# Side-chain substitutions in a nanobody against a clan AA aspartic protease

The target was a clan AA aspartic protease from Bacteroidota.

Target sequence: MKTILPITIFPIENDGFHLKVIITINGIAANAIIDTGASRSVFDETRIQSYIGDDSLEEHDRLSSGLGTNTMTSKKVLLANLKLGKVEIVDYDATILDLKHVNQSYEKLDLAPIDGIIGGDILTDYKAVIDYEKKKLILSTP

Starting nanobody (VHH), numbered sequentially rather than by an antibody scheme: QVQLVETGGGLVQPGGSLRLSCTASGFTSEPDGMTWYRQAPGKQRELVAVIWYFVSLSNYTDSVRGRFTISRDNTKNMVYLQMNSLKPEDTAVYYCNVEGGDSWGQGTQVTVSS

In silico complex, binder last:
Amino acid sequence: MKTILPITIFPIENDGFHLKVIITINGIAANAIIDTGASRSVFDETRIQSYIGDDSLEEHDRLSSGLGTNTMTSKKVLLANLKLGKVEIVDYDATILDLKHVNQSYEKLDLAPIDGIIGGDILTDYKAVIDYEKKKLILSTP
Amino acid sequence: QVQLVETGGGLVQPGGSLRLSCTASGFTSEPDGMTWYRQAPGKQRELVAVIWYFVSLSNYTDSVRGRFTISRDNTKNMVYLQMNSLKPEDTAVYYCNVEGGDSWGQGTQVTVSS
């Protein structure tokens, strides 16, 4: 079975073109970019808190850092549900990084910030096809 | 056995530049990235810059942003820290390591005279 996500293609100064897609994290709509140069998907440290609830995040942060947020380290968070079109990924072990510098570039262009970057782990697992002509991301489910 | 070797430190005047090199070996699998740390006398070791290998991202502590650049050699397992516009407060022993790494190199001393 195939699913189609519309993509928005726009230039970013000195970083080529970005491909934006709308995804769903724990039932809530989120903005992501597709990055075929990334081997693993990542989600923004600050923004992910809106999707995973206070109790879970506080415990996770205390266990991983002990001192609150450290913007130069990676963290892991379990996303109960990550949805891309009709593709549903249950209990996705998400890598968390600080995407502030990416979102600062978006702010300068009056663009909505991103919540994550979709990389090769998801793109490969779901046999992604990026159709630049029709501005679509096509994923295949087994 | 993980081995980390830092080179390129030295004595430099304020406003000068240095380029540090990190050679890392002995990993059973490629690490997720490499981090430069520094430790000044009497202070805790602090993170300076990180480069992630699995995504095209780098990050910096605010005190060095715009002055320091972390980069990786595509053909070798080397990571660099280009340090420009050096200040006396950058004086420290600089180390490279992976996130959560327990093995440390000898570090390389950077001294900015003033």
């Amino acid at each position: 079975m195939k699913t189609i996500l519309p993509i928005t293609i726009f230039p970013i100064e000195n970083d080529g073109f970005h491909l934006k897609v709308i995804i769903t994290i724990n039932g809530i709509a989120a903005n992501a970019i597709i990055d075929t140069g990334a081997s693993r998907s990542v989600f923004d440290e600050t923004r992910i808190q809106s999707y995973i609830g206070d109790d879970s995040l506080e415990e996770h942060d205390r266990l991983s850092s002990g001192l609150g947020t450290n913007t130069m380290t990676s963290k892991k968070v379990l996303l109960a549900n990550l949805k891309l079109g009709k593709v549903e990924i249950v209990d996705y072990d998400a890598t968390i990084l600080d995407l502030k510098h990416v979102n600062q570039s978006y702010e300068k262009l009056d663009l909505a910030p991103i919540d994550g970057i979709i990389g090769g782990d998801i793109l490969t697992d779901y046999k992604a096809v990026i159709d630049y002509e029709k501005k679509k991301l096509i994923l295949s489910t087994p | 056995q993980v081995q980390l070797v830092e080179t390129g430190g030295g004595l430099v005047q304020p406003g000068g530049s240095l380029r540090l090199s990190c050679t890392a070996s002995g990993f059973t699998s490629e690490p997720d990235g490499m981090t430069w740390y520094r430790q000044a006398p009497g202070k805790q070791r602090e993170l300076v810059a990180v480069i992630w290998y699995f995504v095209s991202l780098s990050n910096y502590t605010d005190s060095v942003r715009g002055r320091f650049t972390i980069s990786r050699d595509n053909t070798k397992n080397m990571v660099y820290l280009q340090m420009n516009s050096l200040k006396p407060e950058d004086t420290a022993v600089y180390y490279c390591n992976v996130e959560g790494g327990d093995s440390w190199g000898q570090g390389t001393q950077v001294t900015v005279s003033s």

Every structure and outcome described here came from prediction, not from experiment.

## 1. Position 58

Threonine in place of Ser58, in the binder's CDR2, drew a call of about no difference in predicted binding. The serine had only grazed target His101, and the threonine made no lasting contact, so there was probably little to lose. Binder framework residue Arg65 gained a hydrogen bond and packing with that histidine, to no evident benefit. The starting sequence remained the working design.

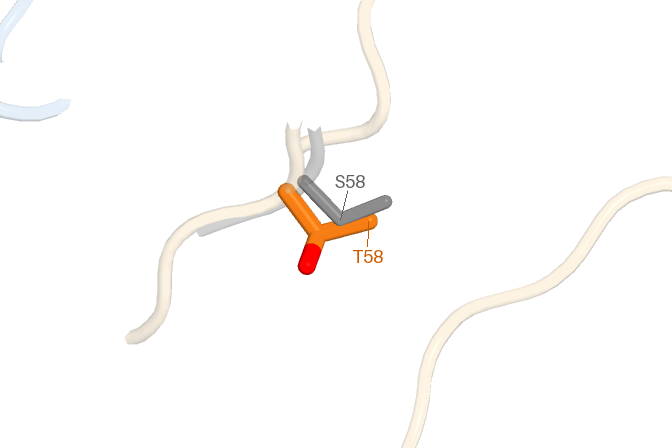
Threonine (orange) in place of binder Ser58 (gray), with no target residue, blue in these close-ups, near enough to be drawn. Throughout, dashed lines are the polar contacts of just the one model drawn; the description keeps to bonds found in a majority of the models.

## 2. Positions 58 and 99

With threonine in place of binder Ser58 and tyrosine in place of Glu99 in CDR3, predicted affinity declined steeply from the working design. The glutamate had packed against target Thr73 and hydrogen-bonded to both the backbone and side chain of target Ser74. The variant could not be placed reliably on the target. Since Thr58 alone had been neutral, the tyrosine was the likelier cause, perhaps because its ring could not reproduce the carboxylate's bonds.

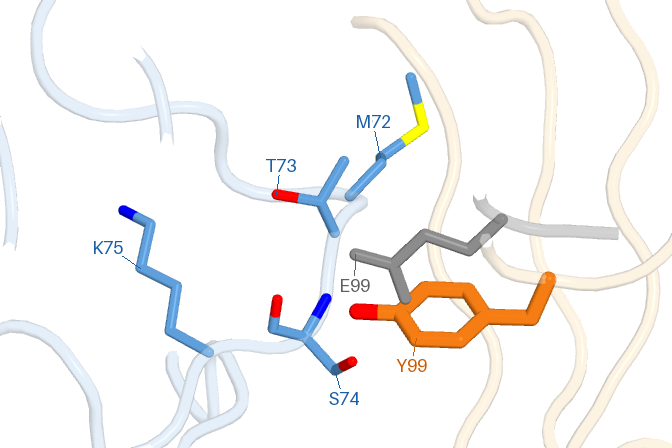
Tyrosine in place of binder Glu99, laid onto the earlier pose beside target Met72, Thr73, Ser74 and Lys75.

## 3. Position 54

Scoring glycine in place of Phe54, in the binder's CDR2, suggested far poorer binding. The phenylalanine had lain against target Arg40, Val42, Thr95 and Leu97 while its backbone hydrogen-bonded to target Ser39. With glycine, no convincing binding mode emerged. Removing the ring presumably left that largely nonpolar surface uncovered, and the added flexibility may have loosened the backbone pairing too.

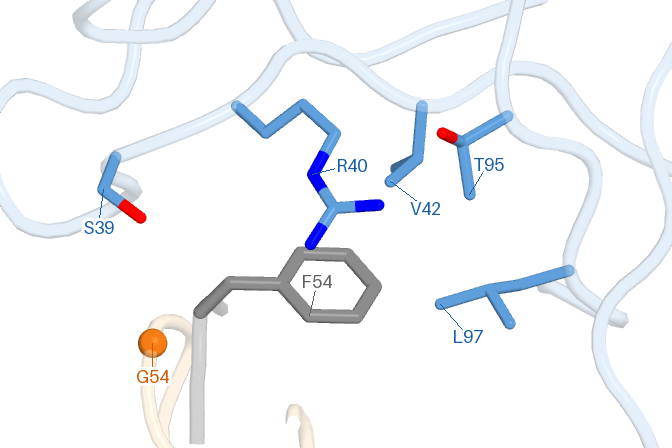
Glycine in place of binder Phe54, laid onto the earlier pose among target Ser39, Arg40, Val42, Thr95 and Leu97.

## 4. Position 100

For asparagine in place of Gly100, in the binder's CDR3, the call was better predicted binding. Neither residue held a steady contact with the target, so the contacts did not explain the gain. Replacing a flexible glycine may have steadied the loop next to binder Glu99. Asn100 was carried forward into the working design.

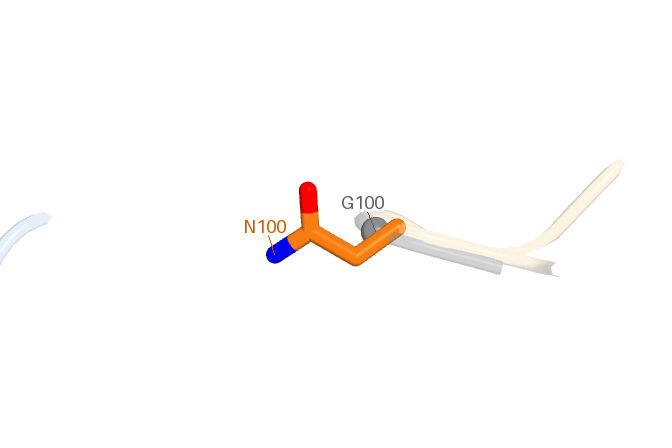
Asparagine in place of binder Gly100, with no target residue close enough to be drawn.

## 5. Position 50

Predicted affinity fell far below that of the working design with tyrosine in place of Val50, in the binder's CDR2. Both side chains rested on target Met72, but with tyrosine the binder shifted. Binder Leu47 came off Met72, binder Asn59 lost its hydrogen bond to target Asp98, and binder Glu99 no longer packed against target Thr73. The ring was probably too large for the space, keeping its own contact at the expense of others.

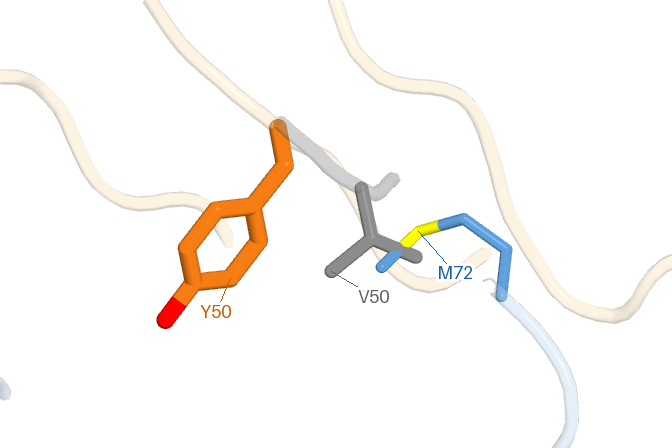
Tyrosine in place of binder Val50, next to target Met72.

## 6. Position 59

Scoring tryptophan in place of Asn59, in the binder's CDR2, pointed to much weaker binding. The asparagine had hydrogen-bonded to target Asp98. In the variant the nanobody sat differently, with the tryptophan packed against target His101 and hydrogen-bonded to that residue's backbone and to target Ser105. These new contacts apparently did not repay the loss of the original arrangement, which may have had no room for an indole.

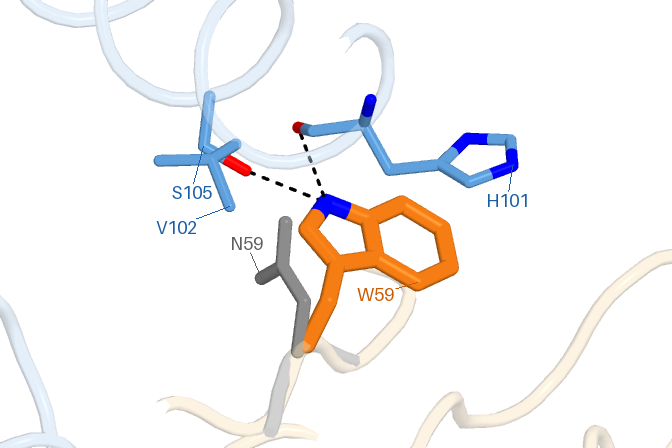
Tryptophan in place of binder Asn59, with the old binder laid onto the new pose near target His101, Val102 and Ser105.

## 7. Positions 32 and 57

Asparagine in place of Asp32 in the binder's CDR1, together with proline in place of Leu57 in CDR2, was predicted to be far worse. The aspartate had formed a salt bridge with target Arg40, and the leucine had brushed target Leu97, Leu99, Val102 and Ile117. The variant gave no trustworthy complex. A neutral amide cannot keep an ion pair, and proline restricts the backbone, so either substitution could have been responsible.

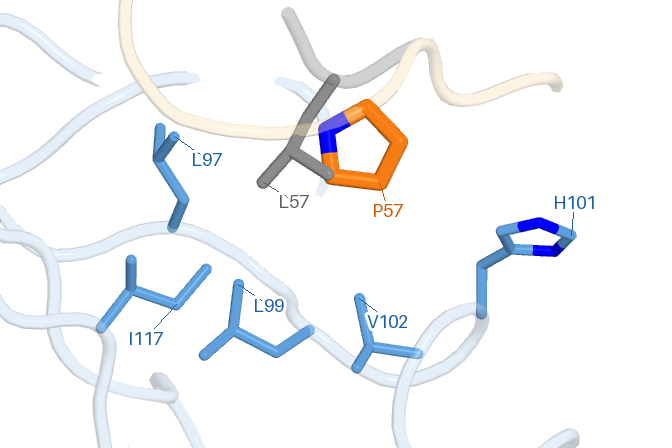
Proline in place of binder Leu57, laid onto the earlier pose near target Leu97, Leu99, His101, Val102 and Ile117.

## 8. Position 99

With asparagine in place of binder Glu99, modelled affinity dropped sharply from the working design. The glutamate's hold on target Thr73 and Ser74 gave way to an uncertain placement of the whole nanobody. Asparagine can form hydrogen bonds, but it is shorter and uncharged. Taken with the earlier tyrosine, this suggested that the site needed glutamate's particular reach or charge, and that a polar group was not enough.

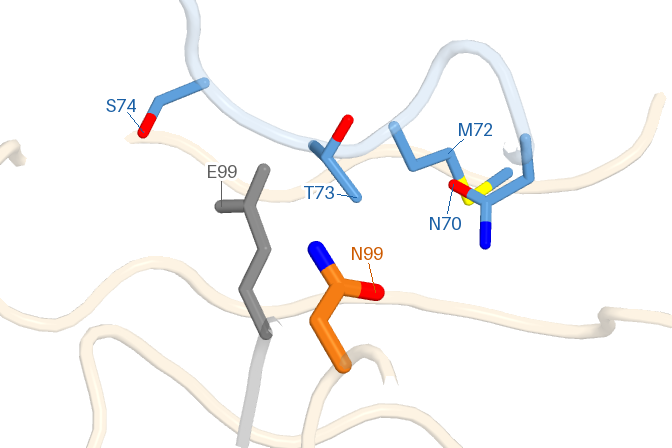
Asparagine in place of binder Glu99, with target Asn70, Met72, Thr73 and Ser74.

## 9. Positions 50 and 54

Scoring isoleucine in place of binder Val50, with tyrosine in place of binder Phe54, suggested far poorer binding. The valine had touched target Met72, and the phenylalanine had fitted against target Arg40, Val42, Thr95 and Leu97. Although each substitution added just one heavy atom, no dependable pose was found. One or both sites may have been too snug for the addition, but this variant could not separate them.

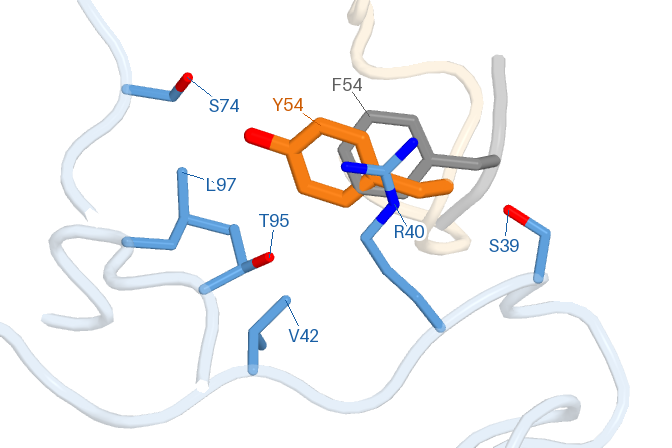
Tyrosine in place of binder Phe54, with target Ser39, Arg40, Val42, Ser74, Thr95 and Leu97.

## 10. Positions 52 and 99

For tyrosine in place of Trp52 in the binder's CDR2, plus asparagine in place of binder Glu99, the call was much worse predicted binding. The tryptophan had spanned target Thr73, Ser74 and Leu97. In a different pose, the smaller tyrosine kept only Leu97 of these and hydrogen-bonded to the backbone of target Asp98. Binder Asn99 also bonded to Asp98, so neither position still held target Thr73 or Ser74. Because Asn99 alone had been very damaging, the tyrosine's own cost remained unknown.

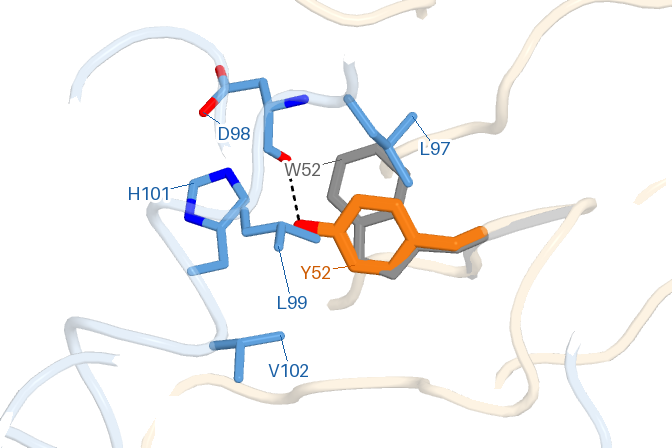
Tyrosine in place of binder Trp52, with the old binder laid onto the new pose near target Leu97, Asp98, Leu99, His101 and Val102.

## 11. Positions 54 and 59

Predicted affinity declined from the working design with tyrosine in place of binder Phe54 and proline in place of binder Asn59. In an altered pose, the tyrosine kept the backbone bond to target Ser39 and the packing against target Arg40 and Thr95. It gained a hydrogen bond to target Ser74 but lost target Val42 and Leu97. The proline lay against target His101, without the asparagine's bond to target Asp98. The hydroxyl may have drawn the ring away from its nonpolar partners, though the proline could equally have moved the binder.

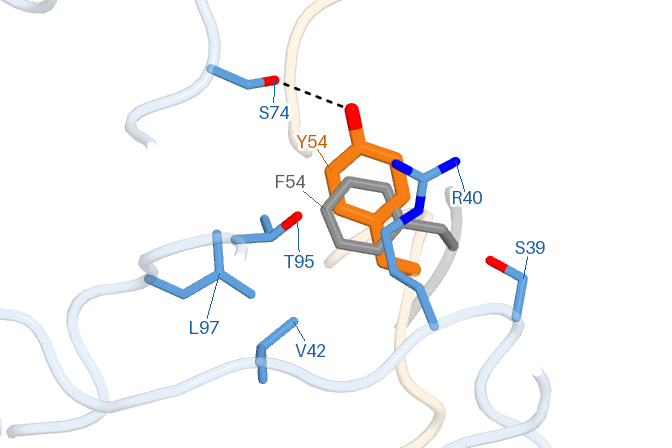
Tyrosine in place of binder Phe54, shown among target Ser39, Arg40, Val42, Ser74, Thr95 and Leu97.

## 12. Positions 54 and 57

Scoring glutamate in place of binder Phe54, with tryptophan in place of binder Leu57, indicated much poorer binding. The nanobody found no well-defined seat on the target. Although target Arg40 offered a nearby positive charge, a carboxylate was probably a poor match for target Val42 and Leu97, which the phenyl ring had covered. The tryptophan added bulk where leucine had made only glancing contact, and its share of the loss could not be isolated.

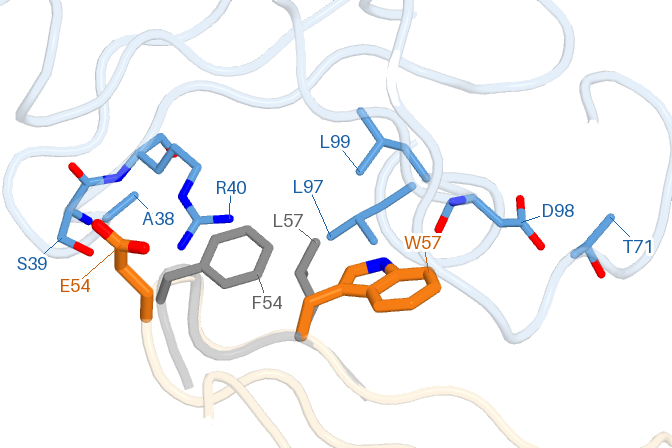
Glutamate in place of binder Phe54 and tryptophan in place of binder Leu57, laid onto the earlier pose near target residues including Ser39, Arg40, Leu97 and Leu99.

## 13. Position 32

Tyrosine in place of binder Asp32 drew a call of far worse predicted binding. The substitution removed the charge that had paired with target Arg40, and no reliable complex resulted. Both variants lacking this aspartate fared badly, which argued that the salt bridge mattered, although tyrosine's bulk could also have contributed here.

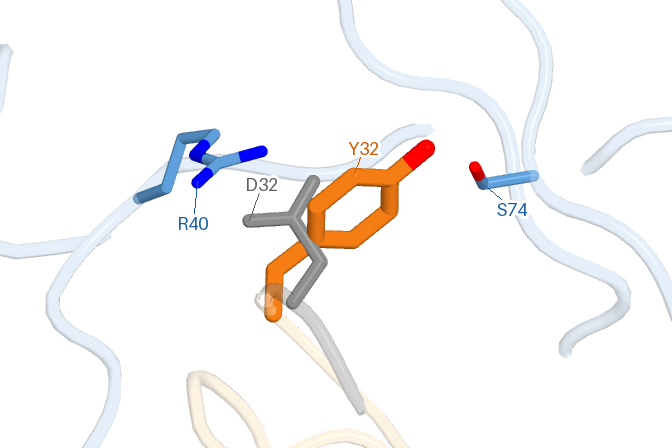
Tyrosine in place of binder Asp32, laid onto the earlier pose beside target Arg40 and Ser74.

## 14. Positions 56 and 102

With proline in place of Ser56 in the binder's CDR2 and threonine in place of Asp102 in its CDR3, predicted affinity improved over the working design. The serine had made no consistent contact, whereas the proline packed against target Gly37 and Ala38. Its ring may also have stiffened the loop carrying binder Phe54. Binder position 102 had no stable contact before or after, but losing a negative charge could have acted indirectly, so the gain belonged to the pair. Both substitutions joined Asn100 in the working design.

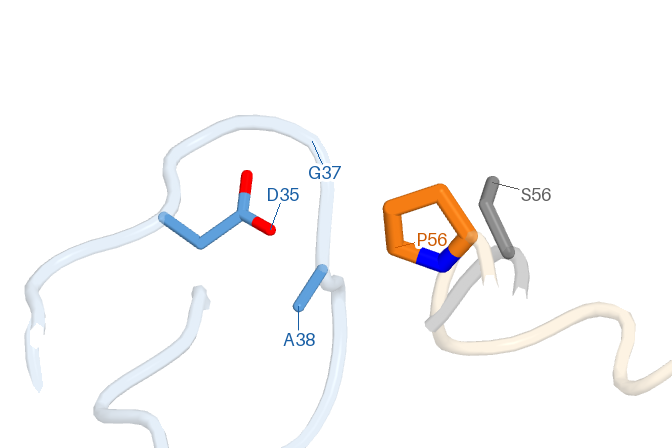
Proline in place of binder Ser56, with target Asp35, Gly37 and Ala38.

## 15. Position 54

Scoring tryptophan in place of binder Phe54 suggested far weaker binding. The tryptophan kept the backbone bond to target Ser39 and the packing against target Arg40, Val42, Thr95 and Leu97. The losses lay elsewhere: binder Trp52 left target Ser74, and binder Arg65 gave up the hydrogen bond and packing it made with target His101 in the working design. The larger ring probably fitted only by disturbing other parts of the interface.

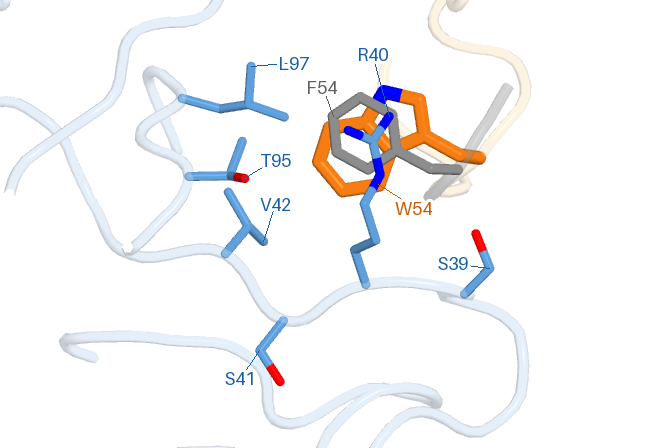
Tryptophan in place of binder Phe54, with target Ser39, Arg40, Ser41, Val42, Thr95 and Leu97.

## 16. Position 55

For isoleucine in place of Val55, in the binder's CDR2, the call was worse predicted binding. The valine had rested on target Ala38, and the isoleucine kept that contact while also reaching target Val42 and Ile117. The contacts therefore did not explain the decline, though the extra methylene may have crowded the site. The working design kept its valine.

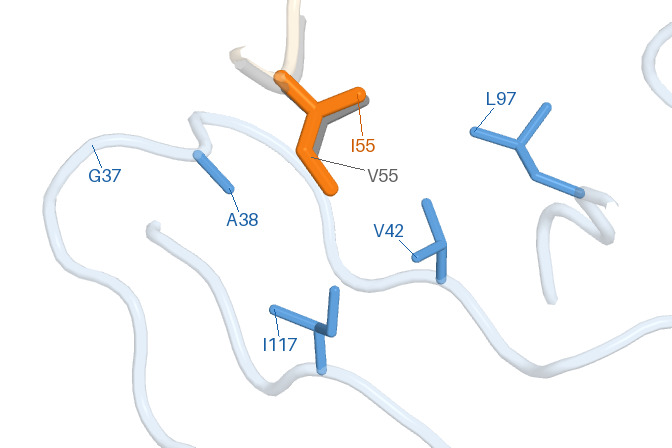
Isoleucine in place of binder Val55, with target Gly37, Ala38, Val42, Leu97 and Ile117.

## The final design and what the target wants

The best design carried proline in place of Ser56, asparagine in place of Gly100 and threonine in place of Asp102, and it was predicted to bind far better than the starting nanobody, with a confidently modelled interface.

Final sequence: QVQLVETGGGLVQPGGSLRLSCTASGFTSEPDGMTWYRQAPGKQRELVAVIWYFVPLSNYTDSVRGRFTISRDNTKNMVYLQMNSLKPEDTAVYYCNVENGTSWGQGTQVTVSS

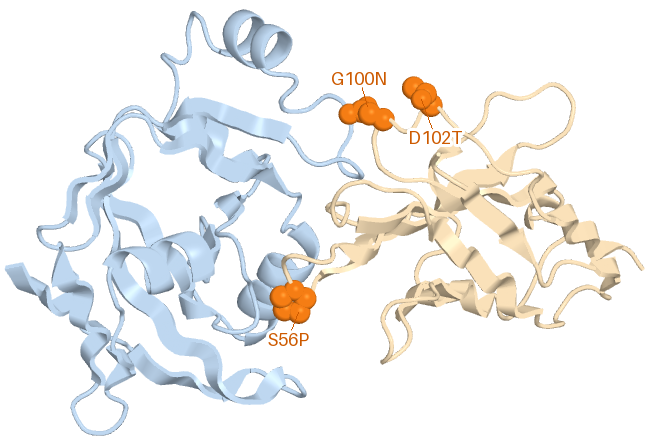
The whole final complex, with the target pale blue, the binder pale orange and the side chains that differ from the start as orange spheres.

The predictions favored a closely fitted, nonpolar CDR2. At its center was binder Phe54, with its ring against target Arg40, Val42, Thr95 and Leu97 and its backbone paired with target Ser39. Every variant that replaced it did worse. Binder Trp52 bridged target Thr73, Ser74 and Leu97, while the compact Val55 and Pro56 covered the target loop at Gly37 and Ala38.

Around this core, the models preferred two acidic binder side chains: aspartate at 32 for target Arg40, and glutamate at 99 for target Thr73 and Ser74. Binder Leu47 and Asn59 lay against target Met72 in the final complex, and binder Arg65 engaged target His101.

The predictions argued against removing either acid, and against extra bulk at binder positions 50, 54, 55 and 59, even where a larger residue kept or added contacts. They favored leaving the established contacts alone and making modest substitutions at nearby loop positions that had no steady hold on the target.